Nanobody variants against a Burkholderia cepacia RelE/ParE family toxin

A phenylalanine on one of the target's helices lay at the heart of the site, between an exposed strand edge and a run of charged residues. The target was a type II toxin-antitoxin system RelE/ParE family toxin from Burkholderia cepacia, and the binder was a 119-residue nanobody.

Target sequence: MQTVAYEIRFFSEQVEAGVFALPKTLTARFFALADRMEQYGPNLGKPHTRPTGDGLYEMRLKGREGSARVFYCAVVKRRIVMLHSFV

Starting nanobody: QVQLQESGGGLVQAGGSLRLSCAASGSISSFKGVGWYRQAPGKLRELVAAINNDDDTDYADSVKGRFTISRDNAKNTVYLQMNSLKAEDTAVYYCNAVMTRFLGIRMYWGQGTQVTVSS

Predicted starting complex, target first:
């Protein structure tokens, strides 16, 4: 399966670096949710994601190292843009 | 571009073992992550196991203690050793690799290999 309905991008190199600096199981969980977002769009539903209003969304990552959150938005042309991450 | 080829699937009795292999056309050390997913009929594709360049691993709760992911960088190959197989492990198993380019995520998938566990 090589085509996707949605494209996932990072707002900046700093956001990209922040996501890849997350603890290892959280990064793996991020990729698993990204796969689903590429197929089904930005809102995967609780407990994984929730809309926060005005086209903004929050992704919740849980793993053995604890939890993290990634904020993102949906924009035109079926693009999902990662904006900020924190533990 | 990046091509992934799975092998090692098949029919096995419950309690048995299989070893899946995923050969990559590029260097696996260049990927942000490599792993195995599976999809049973009528279900969403789910993460089974992941490994990063530091050999840190993650497993789905349903396979922990039974499955082991590993890699051989010299052969550009990722393995999934599956022991104590159960009927619920029946699925198509996909190798996955993740890269980034120009601030975009690019996921590569193999064609999948069928694993069928008879009870």
């Amino acid at each position: 399966m090589q085509t996707v309905a949605y494209e996932i991008r990072f707002f900046s190199e700093q956001v990209e670096a922040g996501v890849f600096a997350l603890p290892k199981t959280l990064t793996a969980r991020f990729f698993a949710l990204a796969d689903r977002m590429e197929q089904y769009g930005p809102n995967l539903g609780k407990p994984h994601t929730r809309p926060t209003g005005d086209g903004l969304y929050e992704m919740r990552l849980k793993g053995r190292e604890g939890s993290a959150r990634v904020f993102y938005c949906a924009v035109v042309k079926r693009r999902i843009v990662m904006l900020h991450s924190f533990v | 571009q990046v091509q992934l080829q799975e092998s090692g699937g098949g029919l096995v009795q419950a309690g048995g073992s299989l070893r899946l292999s995923c050969a990559a056309s590029g260097s696996i050390s260049s990927f942000k992550g490599v792993g195995w997913y599976r999809q049973a009929p009528g279900k969403l594709r789910e993460l089974v196991a992941a490994i990063n360049n530091d050999d840190d691993t993650d497993y789905a709760d349903s396979v922990k203690g039974r499955f082991t992911i590993s890699r051989d960088n010299a052969k550009n190959t990722v393995y999934l050793q599956m022991n104590s197989l159960k009927a619920e492990d029946t699925a198509v198993y996909y190798c996955n690799a993740v890269m980034t380019r120009f601030l975009g995520i690019r996921m590569y998938w193999g064609q999948g290999t069928q694993v069928t566990v008879s009870s």

All structures and binding outcomes here were computed predictions, and none was measured. Residues were numbered sequentially along each chain, without an antibody numbering scheme. Each variant was built on and compared with the best design so far, called the template.

1. Edited by p.Lys32Arg/p.Thr100Leu, the binder was predicted to bind less strongly. In CDR1, Arg32 kept lysine's contacts with target Phe20 and Phe31 and added a hydrogen bond to the Phe20 backbone. In CDR3, Thr100 had touched target Glu16 and Phe20, whereas leucine reached only Phe20. Binder Ile105 also lost its backbone pairing with target Ile8. Leucine may have unsettled the loop, but the mutations were not tested separately.

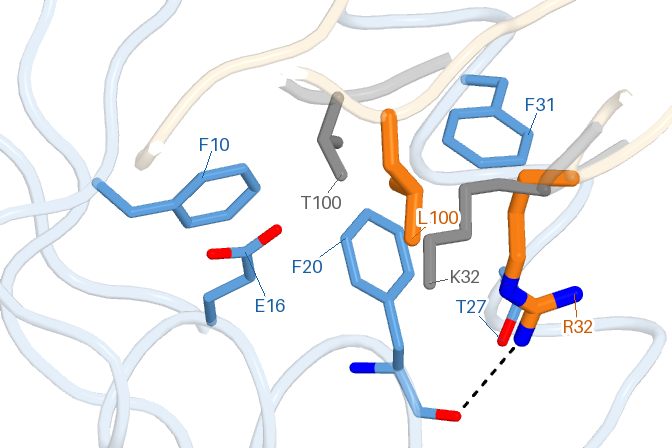
The p.Lys32Arg/p.Thr100Leu site near target Glu16, Phe20 and Phe31, with old side chains gray, new ones orange and target residues blue. Dashes in these pictures mark polar contacts in a single prediction; the text counts only contacts that most of the models share.

2. The p.Ile105Lys variant was predicted to associate far less readily than the template. This CDR3 isoleucine had paired with the backbone of target Ile8 and nestled against Ile8, Phe10 and Phe30. With lysine, no reliable complex emerged, plausibly because a charge suited that hydrophobic patch poorly.

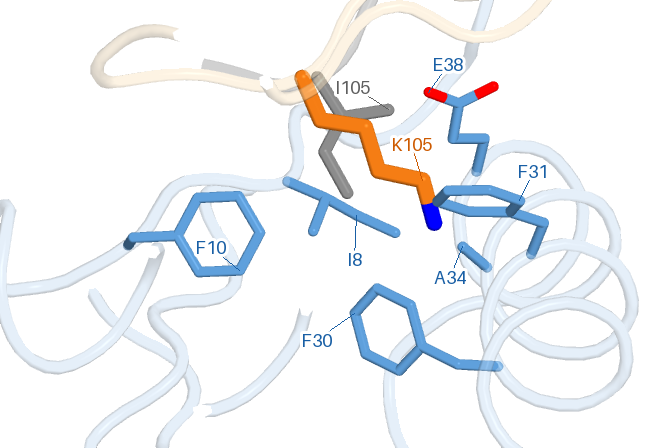
The p.Ile105Lys variant laid onto the template's pose, near target Ile8, Phe10 and Phe30.

3. With p.Ala50Met installed, the nanobody was modelled as a roughly equivalent binder. The CDR2 alanine had only grazed target Ala28, while methionine lay against Ala28 and Phe31. Binder Met107 lost touch with target Glu38. The added nonpolar contact brought no clear gain, and the template stayed.

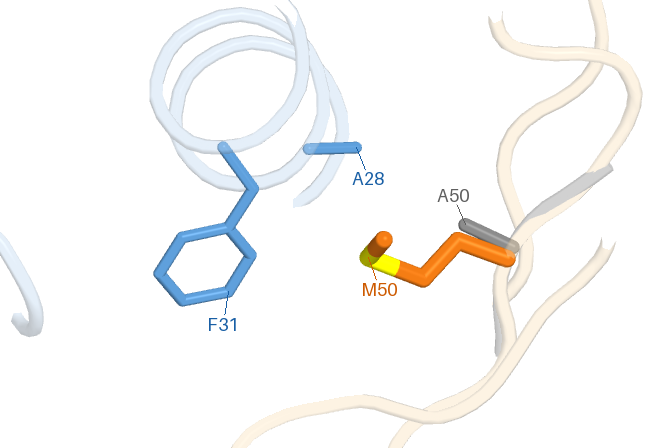
The p.Ala50Met mutation beside target Ala28 and Phe31.

4. The p.Asn52Val mutation was about affinity-neutral in the prediction. In CDR2, asparagine had brushed target Lys24, and valine instead rested on Thr27 and Ala28. Small losses in CDR3, between Leu103 and target Phe10 and between Met107 and target Glu38, may have offset this.

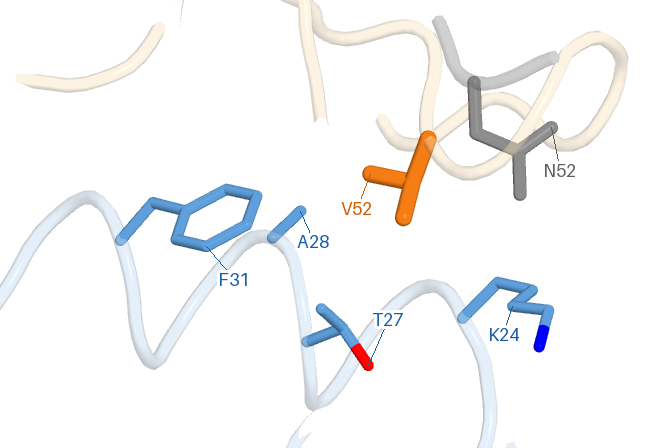
The p.Asn52Val mutation near target Lys24, Thr27 and Ala28.

5. The p.Ile105Gln variant's predicted affinity sank far below the template's, and the binder could not be placed with confidence. Glutamine carried no charge, so even a neutral polar group appeared a poor substitute for isoleucine against target Ile8, Phe10 and Phe30.

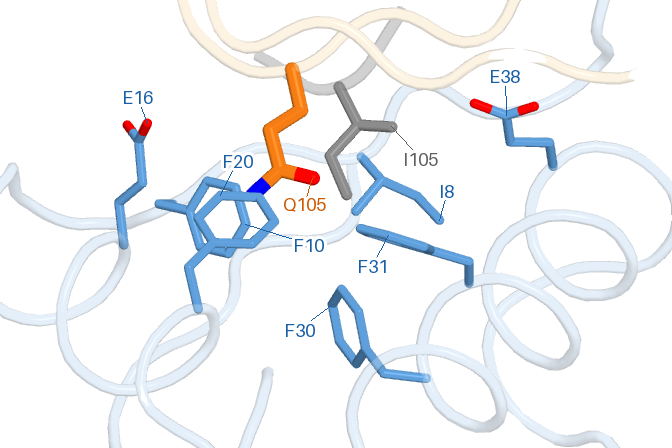
The p.Ile105Gln variant superposed on the template's pose, near target Ile8, Phe10 and Phe30.

6. Edited by p.Tyr59Leu, the binder was expected to bind about as strongly as before. Both side chains at this CDR2 position made only glancing contact with target Arg29, which suggested that the aromatic ring contributed little.

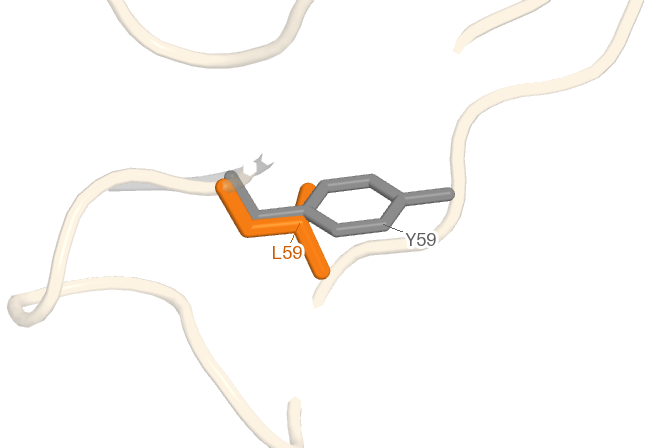
The p.Tyr59Leu mutation, with no target residue close enough to be drawn.

7. The p.Ile105Arg variant was computed to associate far less readily than the template. Again no dependable binding geometry was found. Arginine's long, charged side chain probably could not replace the compact hydrocarbon resting against target Ile8, Phe10 and Phe30.

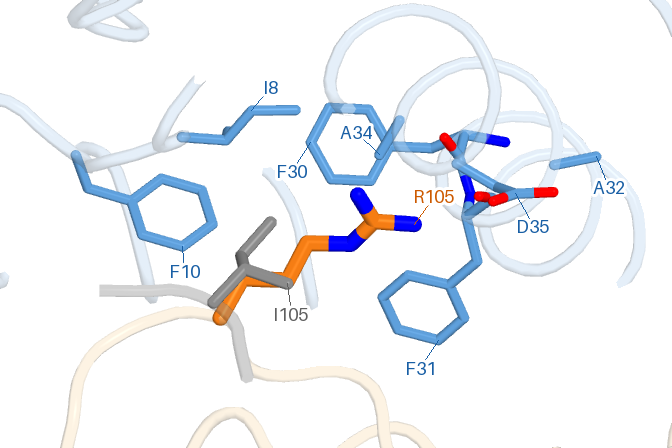
The p.Ile105Arg variant overlaid on the template's pose, near target Ile8, Phe10, Phe30 and Asp35.

8. With p.Thr100Val/p.Met107Arg installed in CDR3, the nanobody was predicted to be a superior binder, and it became the template. Val100 gave up threonine's hydrogen bond to target Glu16, but kept touching Glu16 and Phe20 and also reached Phe10. Met107 had lain along target Phe31, Ala34, Asp35 and Glu38. Arginine formed a salt bridge with Glu38, hydrogen-bonded to the Phe31 backbone and stayed against Asp35. Binder Ile105 gained contact with target Phe31.

Both mutations made chemical sense, with a nonpolar group beside aromatic rings and a positive charge beside acids, but neither could be credited alone.

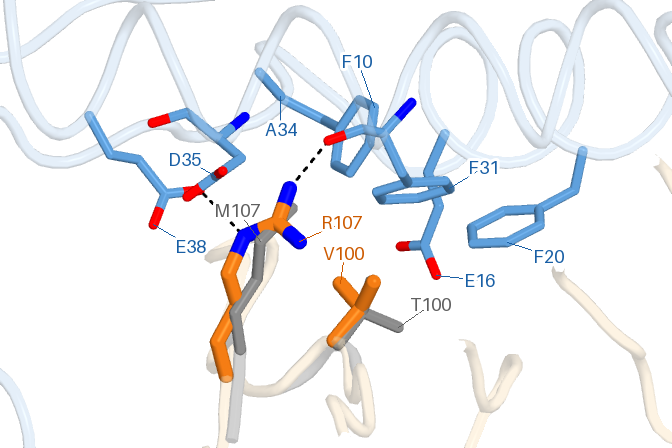
The p.Thr100Val/p.Met107Arg mutations with target Phe10, Glu16, Phe20, Phe31, Asp35 and Glu38.

9. The p.Leu103Gly/p.Arg107Phe pair was a predicted affinity-reducing change. In CDR3, Gly103 kept the backbone hydrogen bond with target Phe10 but lost leucine's side-chain contacts with Phe10, Ser12 and Glu13. Phe107 covered target Phe31, Ala34, Asp35 and Glu38, without the salt bridge or hydrogen bond that arginine had made. Either loss could have explained the decline.

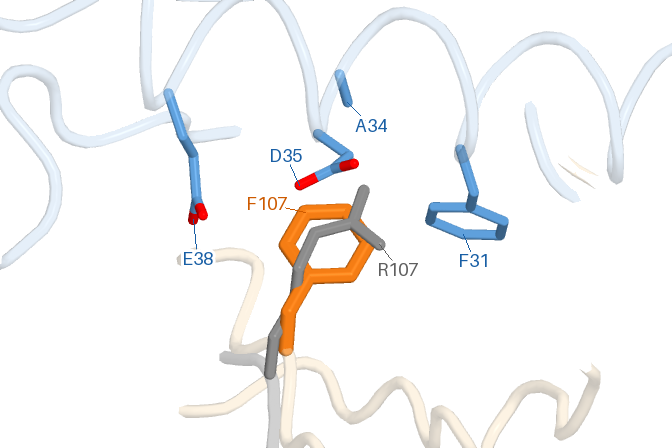
The p.Arg107Phe mutation against target Phe31, Ala34, Asp35 and Glu38.

10. The p.Gly104Trp variant's predicted affinity rose above the template's, and it was carried forward. The CDR3 glycine had scarcely met target Ile8 and Arg9. Tryptophan spread across Glu7, Ile8, Arg9 and Arg79 on the target's strands, although binder Phe102 lost its backbone hydrogen bond to Arg9. The gain belonged to this single mutation, and likely arose because the broad indole ring covered unused surface and suited the neighboring arginines.

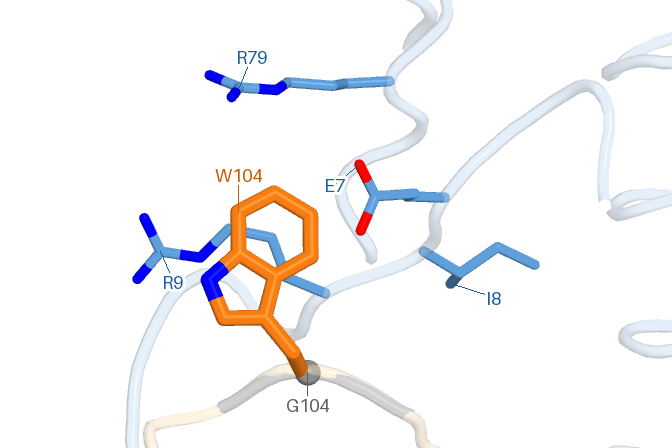
The p.Gly104Trp mutation with target Glu7, Ile8, Arg9 and Arg79.

11. Edited by p.Asp58His, the binder was predicted to bind about as strongly as the template, which was retained. The CDR2 aspartate had touched target Thr25 and Ala28 and formed a salt bridge with Arg29. Histidine contacted the same residues without the bridge, while binder Lys32 gained one with target Glu16. The original ion pair appeared dispensable.

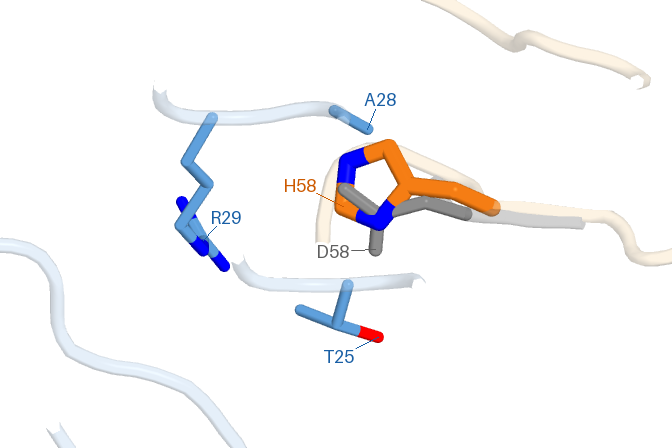
The p.Asp58His mutation near target Thr25, Ala28 and Arg29.

12. The p.Val100Gly/p.Leu103Phe variant was modelled as associating far less readily, and it yielded no trustworthy complex. Glycine removed the side chain that had sat against target Phe10, Glu16 and Phe20. Phenylalanine put a rigid ring where leucine had fitted along target Arg9, Phe10, Ser12 and Glu13. A cavity, crowding or both may have disrupted CDR3.

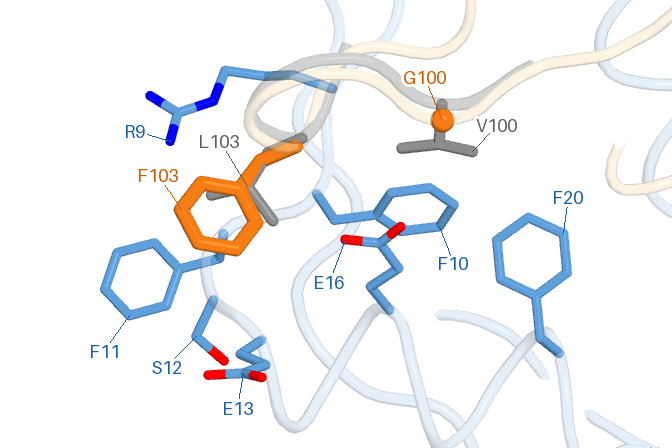
The p.Val100Gly/p.Leu103Phe mutations near target Phe10, Ser12, Glu13, Glu16 and Phe20.

13. With p.Asp58Glu/p.Leu103Pro installed, the nanobody was predicted to be a far inferior binder. Glu58 preserved aspartate's contacts and added a salt bridge with target Arg64. Pro103 kept the backbone bond to target Phe10, but of leucine's side-chain contacts only Arg9 remained. In the framework, Tyr37 lost target Ala32 and Leu44 lost target Arg36. Since position 58 had tolerated histidine, proline was the likelier cause, though it was not isolated.

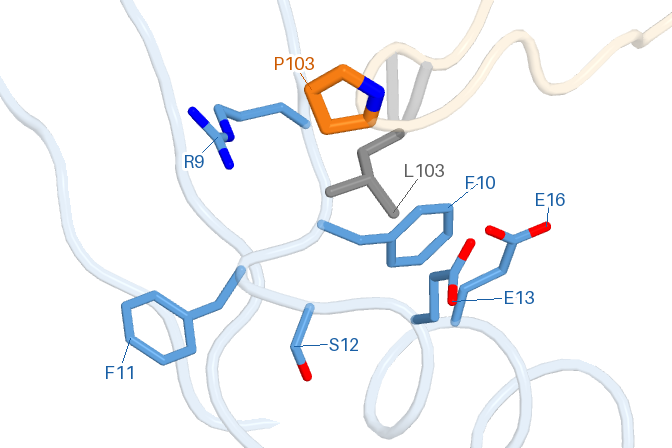
The p.Leu103Pro mutation near target Arg9, Phe10, Ser12 and Glu13.

14. The p.Ile105Phe mutation was a strongly affinity-reducing change in the model. Phenylalanine kept the backbone pairing with target Ile8 and the contacts with Ile8, Phe10, Phe30 and Phe31, and it extended to Ala34 and Glu38. These contacts did not explain the drop. Together with the lysine, glutamine and arginine results, it suggested that the pocket selected for isoleucine's size and shape as well as its hydrophobicity.

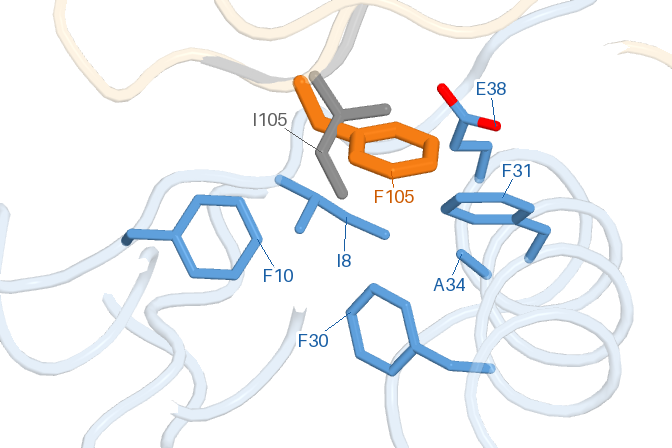
The p.Ile105Phe mutation among target Ile8, Phe10, Phe30, Phe31, Ala34 and Glu38.

15. The p.Tyr59Trp variant's predicted affinity stayed about level with the template's. Tryptophan retained the backbone hydrogen bond that tyrosine now made to target Arg29, and it leaned on target Arg64, which binder Thr57 and Asp58 also engaged. The extra contacts at this flexible-looking margin gave no clear benefit, and the mutation was not kept.

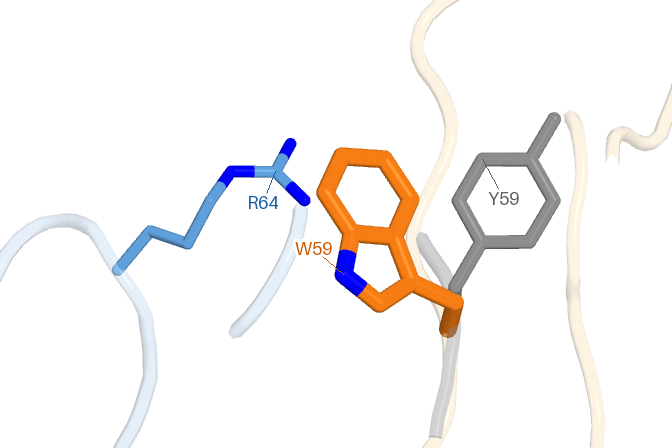
The p.Tyr59Trp mutation beside target Arg64.

16. Edited by p.Val100Ile, the binder was expected to bind about as strongly as the template, so valine stayed. Isoleucine kept the contacts with target Phe10, Glu16 and Phe20 and also reached Phe31. The position apparently had room for a slightly larger beta-branched side chain.

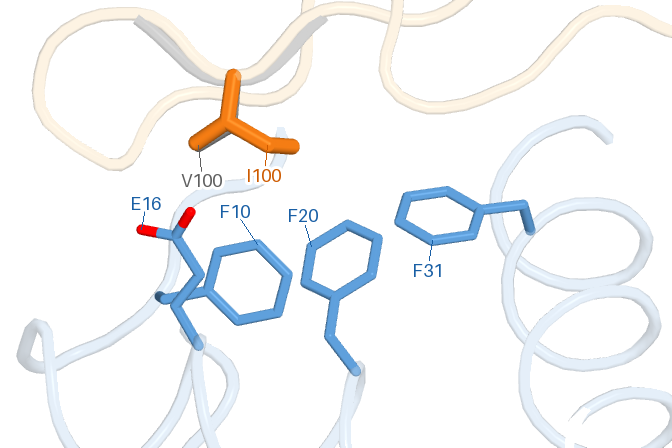
The p.Val100Ile mutation with target Phe10, Glu16, Phe20 and Phe31.

17. The p.Asp58Ser variant was predicted to associate about as readily as the template. Serine touched only target Thr25, giving up Ala28 and the Arg29 salt bridge. As with histidine, binder Lys32 gained a salt bridge with target Glu16, which may have compensated. The template was unchanged.

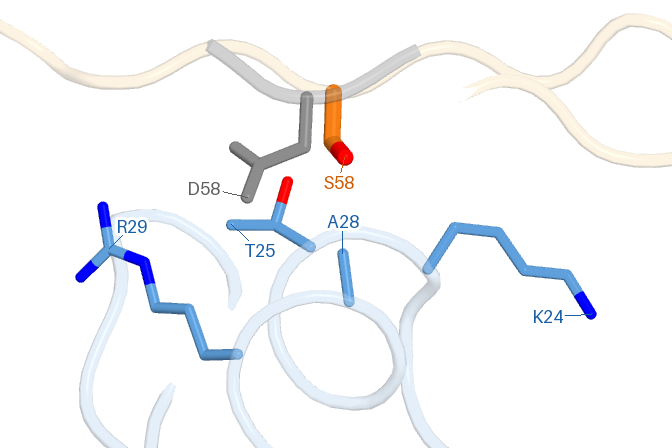
The p.Asp58Ser mutation near target Lys24, Thr25, Ala28 and Arg29.

The best design overall was variant 10, carrying p.Thr100Val/p.Gly104Trp/p.Met107Arg. Its interface was modelled with confidence, and it was predicted to bind far better than the starting nanobody.

Final sequence: QVQLQESGGGLVQAGGSLRLSCAASGSISSFKGVGWYRQAPGKLRELVAAINNDDDTDYADSVKGRFTISRDNAKNTVYLQMNSLKAEDTAVYYCNAVMVRFLWIRRYWGQGTQVTVSS

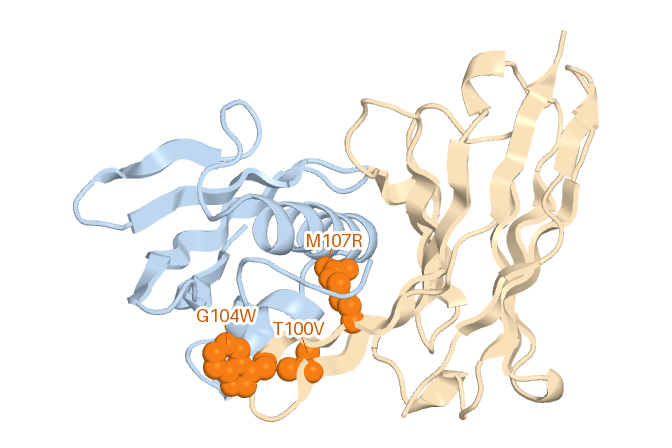
The final complex, with the target pale blue, the binder pale orange and the side chains that differ from the start as orange spheres.

The predictions favored a binder whose CDR3 paired with the target's strand edge, through the backbones of binder Leu103 and Ile105, and filled the hydrophobic patch around target Ile8, Phe10, Phe30 and Phe31. They favored isoleucine at binder position 105, valine or isoleucine at 100, leucine at 103 and tryptophan at 104, over target Arg9 and Arg79. Arginine at 107, facing target Glu38, was also favored, though it was introduced only alongside Val100. Further modelled support came from untested binder residues: Arg106 and Arg45 formed salt bridges with target Glu7 and Asp35, and Tyr37, Leu44, Leu47 and Trp109 lay along the target's helix.

The predictions argued most clearly against charged, polar or aromatic replacements for binder Ile105. Designs that replaced Leu103, or put glycine or leucine at 100, also fared worse, although each carried a second mutation. Single changes at CDR2 positions 50, 52, 58 and 59 made little predicted difference, so a good fit in CDR3 appeared to matter more than added contacts at the rim.